User: What is the target?

Reply: It is an HPr-rel-A system PqqD family protein from Alphaproteobacteria, possibly just one domain.

User: The binder is an antibody Fv, and here are the sequences.

Target: MPDPAYRAAPPGALRVEPLGEVTAIFDRRSVQTHLVVSPMPEILEAMGTGDCDAATLAARLAARFDLDGAADVGAILNERLGELAAMGLVERA

Starting design: VH: QVQLVETGGGLVQPGGSLRLSCEASEIAYIYYQDTWVRQAPGKGLEWVSLIKSSGRTYLSDSLKGRFTVSRDNSKNTMNLEMNSLRAGDTAVYYCARIEYPIGSLKNVWGQGTTVTVSS VL: AIQLTQSPSSLSASVGDRVTITCQATHDNGIYFNWYQQKPGKAPKLLIYDGSNLQTGVPSRFSGSGFGTTFTFTISSLQPEDIATYFCHQEAPNQWIFGPGTKVEIK

In silico complex, binder last:
Amino acid sequence: MPDPAYRAAPPGALRVEPLGEVTAIFDRRSVQTHLVVSPMPEILEAMGTGDCDAATLAARLAARFDLDGAADVGAILNERLGELAAMGLVERA
Amino acid sequence: QVQLVETGGGLVQPGGSLRLSCEASEIAYIYYQDTWVRQAPGKGLEWVSLIKSSGRTYLSDSLKGRFTVSRDNSKNTMNLEMNSLRAGDTAVYYCARIEYPIGSLKNVWGQGTTVTVSS
Amino acid sequence: AIQLTQSPSSLSASVGDRVTITCQATHDNGIYFNWYQQKPGKAPKLLIYDGSNLQTGVPSRFSGSGFGTTFTFTISSLQPEDIATYFCHQEAPNQWIFGPGTKVEIK
């Protein structure tokens, strides 16, 4: 079976402001502000614009954001995508 | 803004060894890569090695066994140990850093140091 | 292993011309794609990162686009200071990959 694809909010929907260890994400669509910590901002950035499957996302994260020490990258990534989806910041494509 | 300075280049005989160093003027952002890239005279860019923020190292497959890369955090330096040098290793060797702050990307290169392998 | 090709290998154009360089990868691996400029005797300089993002301080006449295995770099109006060799580049989890370069000259 093909890997499921995900996509982040469309360009211009989010305003992302790093505030040290916490990042504020304002969603213009819902008028909500989310406060998140790593790796949530990094995941959203690595998804880019358009559809992104989990394998591609894992490779992008591995390239720039170090996955060293993560014993179960797939499970961690799926859990973080679920949290982002609950915030409305990510959806299944 | 960070500056990178390469040292250690020079003339060396085939089969010889040389150690290059790249000193950074600032500590890197938490997510970054430090790299060695070489360029033979009149040729394109060839990736040599990288070190990730975790300390994990990677080398070009063709150079494994002859080159090693390491970092000395106390001196804020990256080193490239080159052994069993060949004429084909003649090049300008650059070090470079990419840093990944959220929403942007910072990239800096050194001026390069020249390695000449000649009998 | 993934390789990058570039076309053309060299070109000559007039000031004000639109210049287009194409980079092709042997596989679509979905990794980050960048463009560097290198002037003779100088270190490379990053112009475009992640396919289409303009690096800070880079003139807006430079642009990039593409997806999958084909990526395009464009100079909308060639200037004398744009004489250089342009390299496409990919970041992968365990290596960097460079294209062979495209030399751009003014007629």

Where is the site?

Reply: It covers the helix carrying Ala59 to Arg64, the following loop with Phe65, Asp66 and Asp68, and helical residues Pro41, Glu42 and Glu45. Numbering is sequential along each chain; antibody residues are marked VH or VL, and unmarked ones are the target's. All structures and outcomes here are computed, not measured.

User: What do VH K52Y and VL G30S do?

Reply: The design is a better predicted binder and becomes the parent. VH Lys52 hydrogen-bonds to the Ala62 backbone; tyrosine keeps that bond, adds the Ala63 backbone and lies against Arg64, Phe65 and Asp66. VL Ser30 only grazes Arg60, where glycine makes a backbone hydrogen bond. The ring's broader contact may help, though neither mutation is isolated.

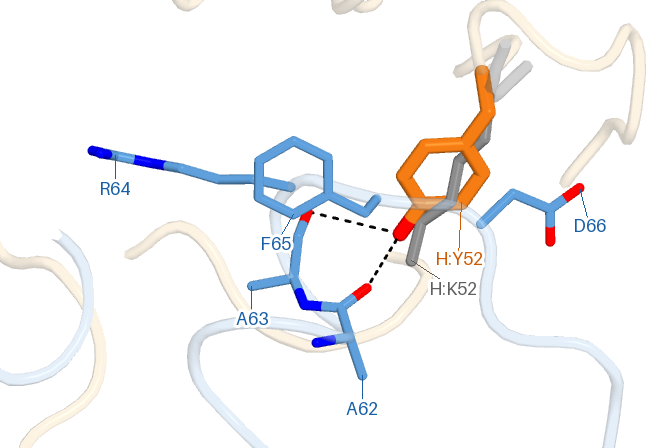
VH K52Y beside Ala62 to Asp66, with the old side chain gray, the new one orange and target residues blue. These views use one predicted model apiece and draw its polar contacts as dashes; the text goes by what most predictions agree on, which may be fewer bonds.

User: What about VH I98M with VL I31L?

Reply: Computed binding goes up, and both carry forward. VL Ile31 rests on Ala59, while leucine, branching farther out, also reaches Arg60. VH position 98 has no lasting target contact either way, so contacts cannot explain any part it plays.

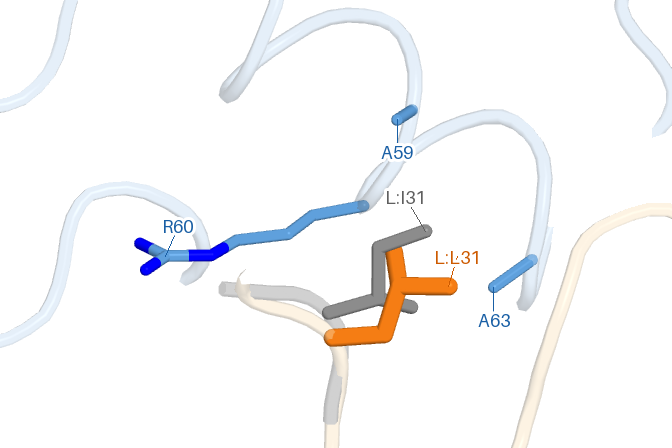
VL I31L with Ala59, Arg60 and Ala63.

User: And VH Y52P with VL L31W?

Reply: The design ranks far worse. Proline loses all of VH Tyr52's contacts, and VH Ser54 lets go of Asp66. The bulky VL Trp31 only brushes Ala59, so it may fit the helix less well than leucine.

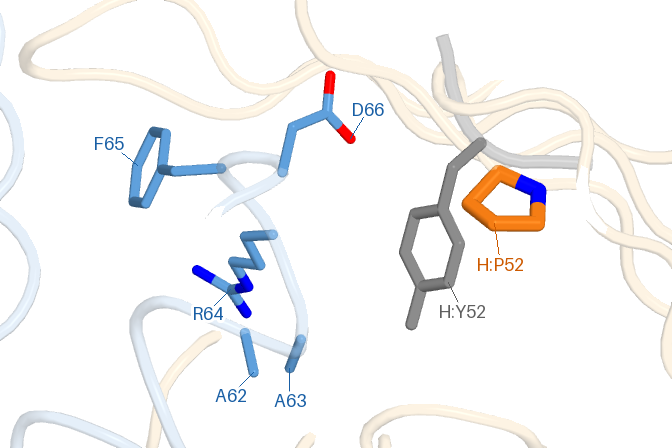
VH Y52P beside Ala62 to Asp66.

User: How do VH Y100K and VL Y32A fare?

Reply: Computed binding drops sharply, with no reliable placement of the antibody. In the parent both tyrosines lie against Arg64, and VL Tyr32 also meets Arg60. Aromatic rings suit arginine's flat, charged end, whereas lysine may repel it and alanine offers little surface.

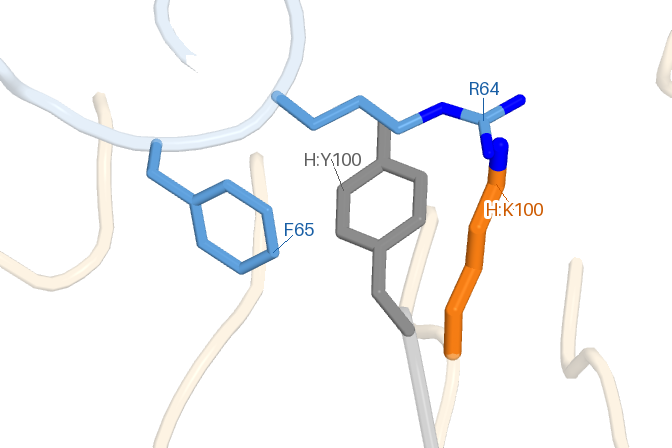
VH Y100K overlaid on the parent's pose, with Arg64 and Phe65.

User: What happens with VL D50E and VL P93D?

Reply: This is a far poorer predicted binder, and its pose is uncertain. The parent's VL Asp50 forms a salt bridge with Arg64, and VL Pro93 sits on Ala62 and Ala63. Glutamate's extra length could misplace the bridge, or aspartate's charge could suit those nonpolar alanines poorly.

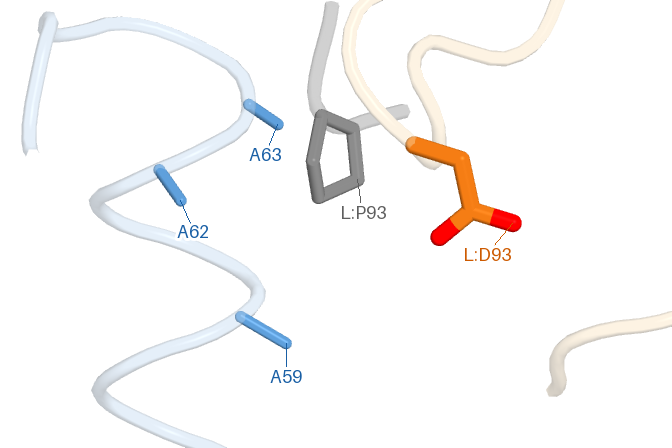
VL P93D overlaid on the parent's pose, with Ala59, Ala62 and Ala63.

User: Do VH G103L and VL S30N change anything?

Reply: The design ranks about the same, so the parent stays. In this parent, VH Gly103 and VL Ser30 hydrogen-bond through their backbones to Glu45 and Arg60, respectively, and both bonds survive. Leucine adds contact with Val16 and asparagine with Thr56, without evident benefit.

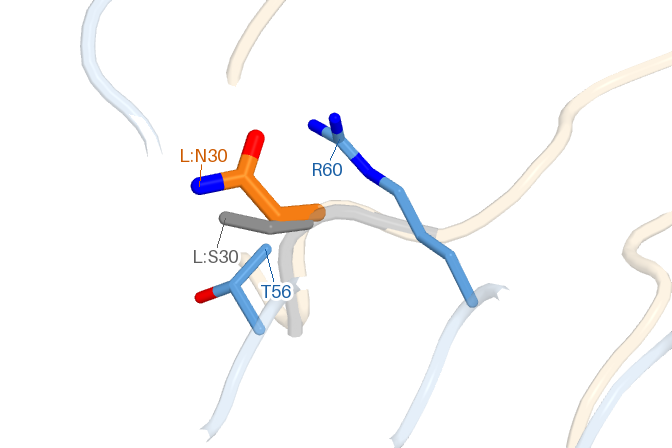
VL S30N with Thr56 and Arg60.

User: What about VH Y100T and VL Y32R?

Reply: The modelled interface deteriorates greatly. VH Thr100 still touches Arg64, but has no ring. VL Arg32 reaches Ala46 and hydrogen-bonds to the Arg60 backbone, yet brings positive charge close to Arg64. Repulsion and lost aromatic packing are both plausible causes.

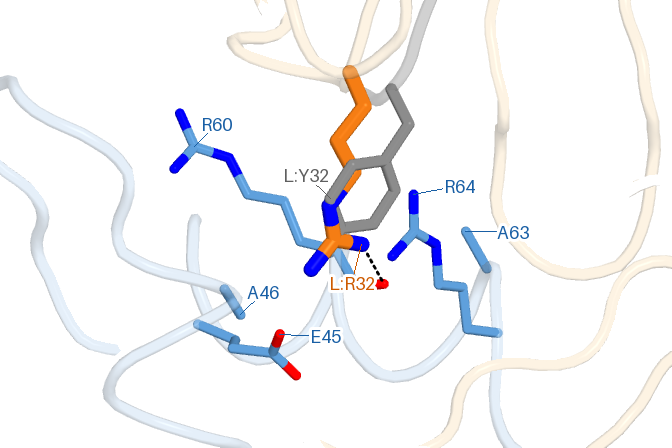
VL Y32R with Glu45, Ala46, Arg60, Ala63 and Arg64.

User: And VH Q33P with VH Y52M?

Reply: They are expected to hurt badly. VH Gln33 hydrogen-bonds to the backbone at Ala63 and Arg64, which proline cannot do. Methionine keeps only VH Tyr52's contact with Phe65. The target's exposed backbone here probably needs polar partners.

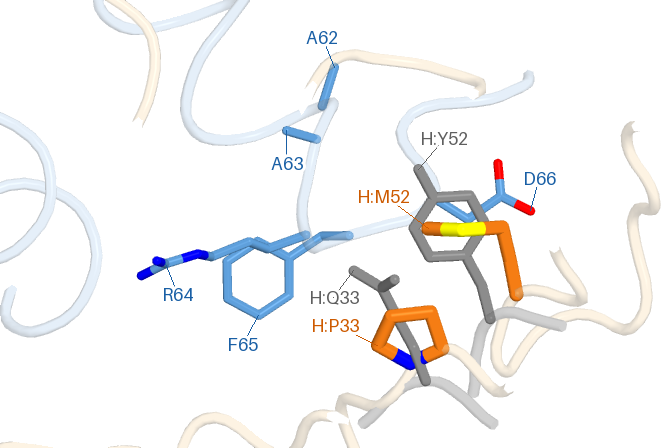
VH Y52M and VH Q33P beside Ala62 to Asp66.

User: How about VH R56L and VH S104R?

Reply: Computed binding goes down. Leucine still touches Asp66 and Asp68, but loses VH Arg56's salt bridge to Asp66 and hydrogen bond to the Asp68 backbone. VH position 104 only skims Glu45 either way, so the lost polar contacts seem the likelier cause.

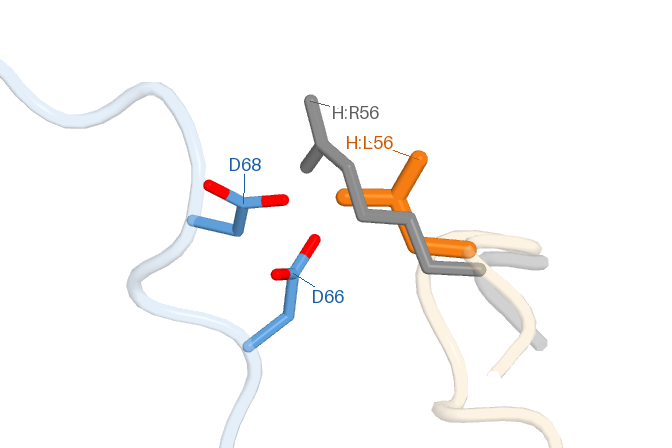
VH R56L with Asp66 and Asp68.

User: What do VH Y52N and VH S54D give?

Reply: They give a much poorer predicted binder. The short VH Asn52 loses tyrosine's backbone bonds and hardly reaches Asp66. VH Ser54 hydrogen-bonds to Asp66, whereas aspartate puts negative charge near both Asp66 and Asp68, probably repelling them.

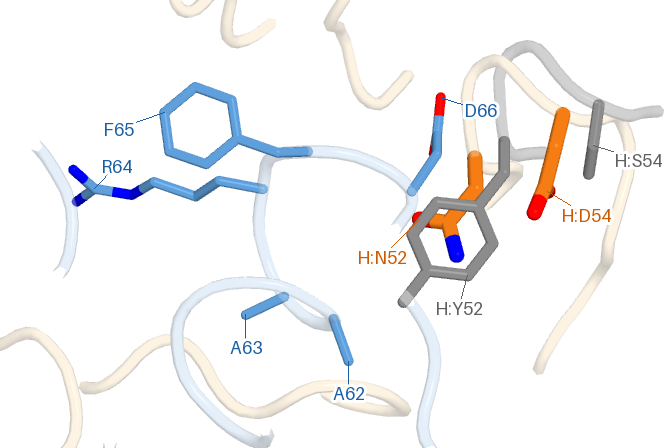
VH Y52N and VH S54D beside Ala62 to Asp66.

User: What of VL N34T with VL D50A?

Reply: The design ranks worse. Alanine removes VL Asp50's salt bridge with Arg64, and VL Tyr32 also slips off that arginine. VL Asn34 only grazes Arg64 and threonine has no stable contact, so the missing charge probably matters more.

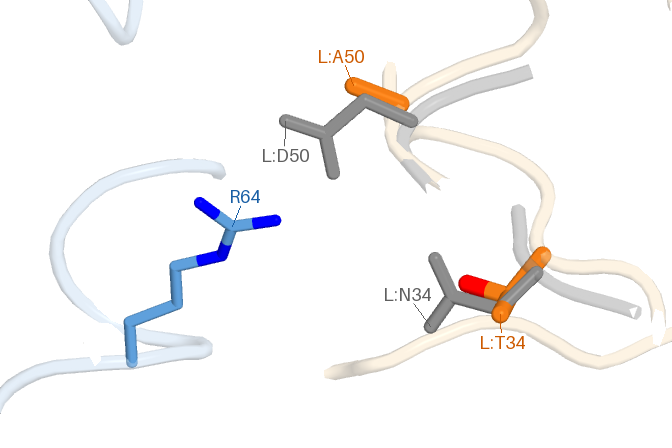
VL D50A and VL N34T with Arg64.

User: And VH Y31N with VH Y52K?

Reply: Computed binding is essentially unchanged, and the parent stays. VH Asn31 keeps tyrosine's contact with Phe65 but loses its hydrogen bond to Ser38. The restored VH Lys52 bonds to the Ala62 and Phe65 backbones and touches Asp66. Reach and hydrogen bonding may therefore matter more there than a ring.

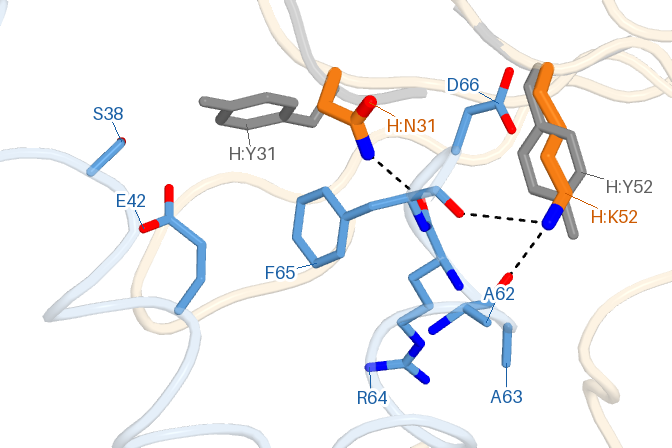
VH Y52K and VH Y31N with Ser38, Glu42 and Ala62 to Asp66.

User: How do VH Q33N and VL N29D do?

Reply: The modelled interface improves, making this the parent. The shorter VH Asn33 keeps glutamine's bond to the Arg64 backbone but drops the one to Ala63, while VL Tyr32 regains contact with Ala63. VL position 29 has no persistent contact before or after. These contacts do not clearly explain the gain.

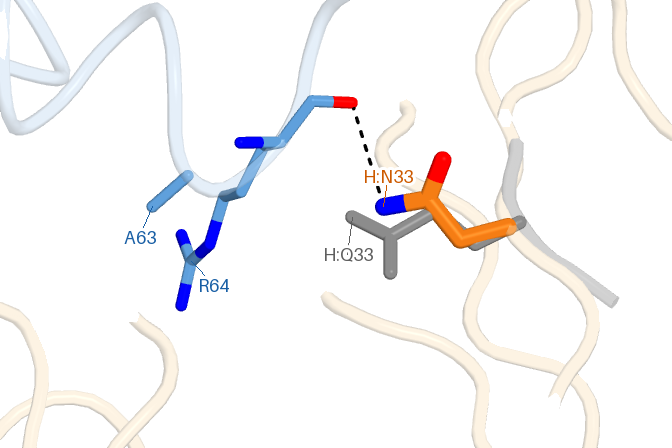
VH Q33N with Ala63 and Arg64.

User: What about VH Y52H with VL Y32G?

Reply: The design ranks much worse and has no dependable pose. Glycine removes the VL ring that covers Arg60, Ala63 and Arg64, and histidine may be too short for VH Tyr52's bond to the Ala62 backbone. Either could be responsible.

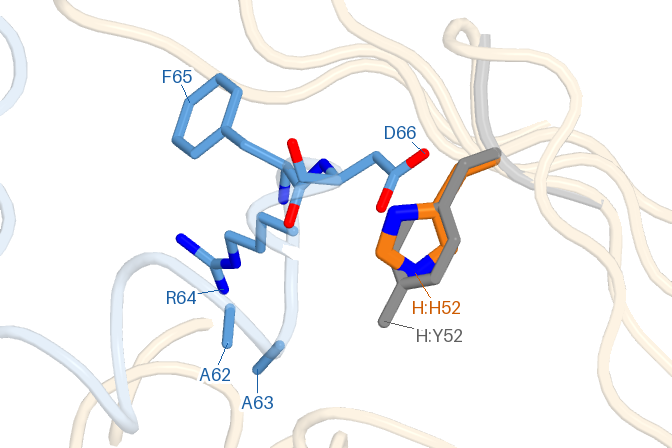
VH Y52H overlaid on the parent's pose, beside Ala62 to Asp66.

User: And VH Y31L with VL L31Q?

Reply: Computed binding falls steeply. VH Leu31 touches Phe65 as tyrosine does, but the polar VL Gln31 leaves Ala59 and scarcely meets Arg60. Hydrogen bonds from VH Asn33 to Arg64 and VL Ser30 to Arg60 also vanish. Losing nonpolar packing on the helix may loosen its neighbours.

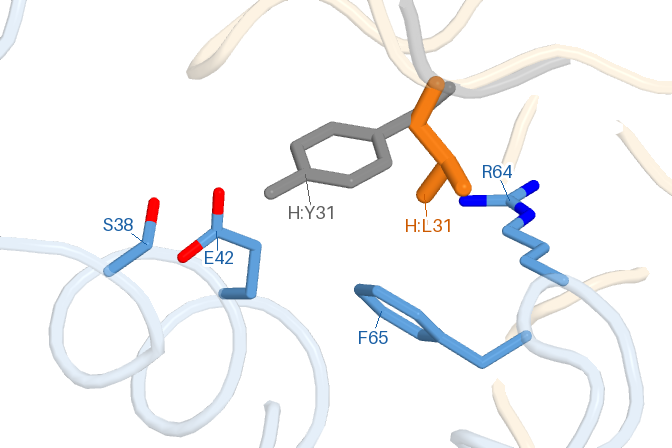
VH Y31L with Ser38, Glu42, Arg64 and Phe65.

User: Which design is best overall?

Reply: The one carrying VH Q33N, K52Y and I98M with VL N29D, G30S and I31L. It is a far better predicted binder than the start, with a confidently modelled interface.

Final design: VH: QVQLVETGGGLVQPGGSLRLSCEASEIAYIYYNDTWVRQAPGKGLEWVSLIYSSGRTYLSDSLKGRFTVSRDNSKNTMNLEMNSLRAGDTAVYYCARMEYPIGSLKNVWGQGTTVTVSS VL: AIQLTQSPSSLSASVGDRVTITCQATHDDSLYFNWYQQKPGKAPKLLIYDGSNLQTGVPSRFSGSGFGTTFTFTISSLQPEDIATYFCHQEAPNQWIFGPGTKVEIK

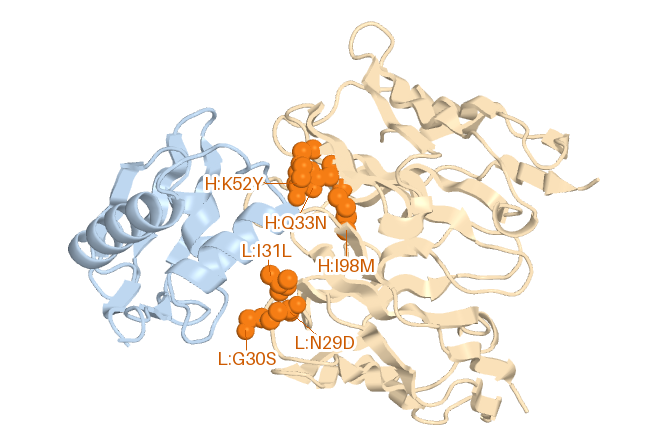
The final complex, with the target pale blue, the binder pale orange and side chains that differ from the start as orange spheres.

User: What does this target want from a binder?

Reply: The predictions favor surrounding Arg64 with aromatic rings at VH 100 and VL 32 and acids at VL 50 and VL 91. The backbone from Ala62 to Phe65 suits hydrogen-bond donors: asparagine or glutamine at VH 33, and tyrosine or lysine at VH 52. Asp66 and Asp68 pair with VH Ser54, VH Arg56 and VH Tyr58. Modest nonpolar side chains, VL Leu31 and VL Pro93, cover the helix's alanines, while VH Ile102 covers Pro18, Pro41 and Glu42.

Since mutations come in pairs, individual effects remain inferences. The predictions argue against positive charge beside Arg64, negative charge beside the aspartates, removing the salt bridges or the rings around Arg64, short or nonpolar residues at VH 52, and bulky or polar ones at VL 31.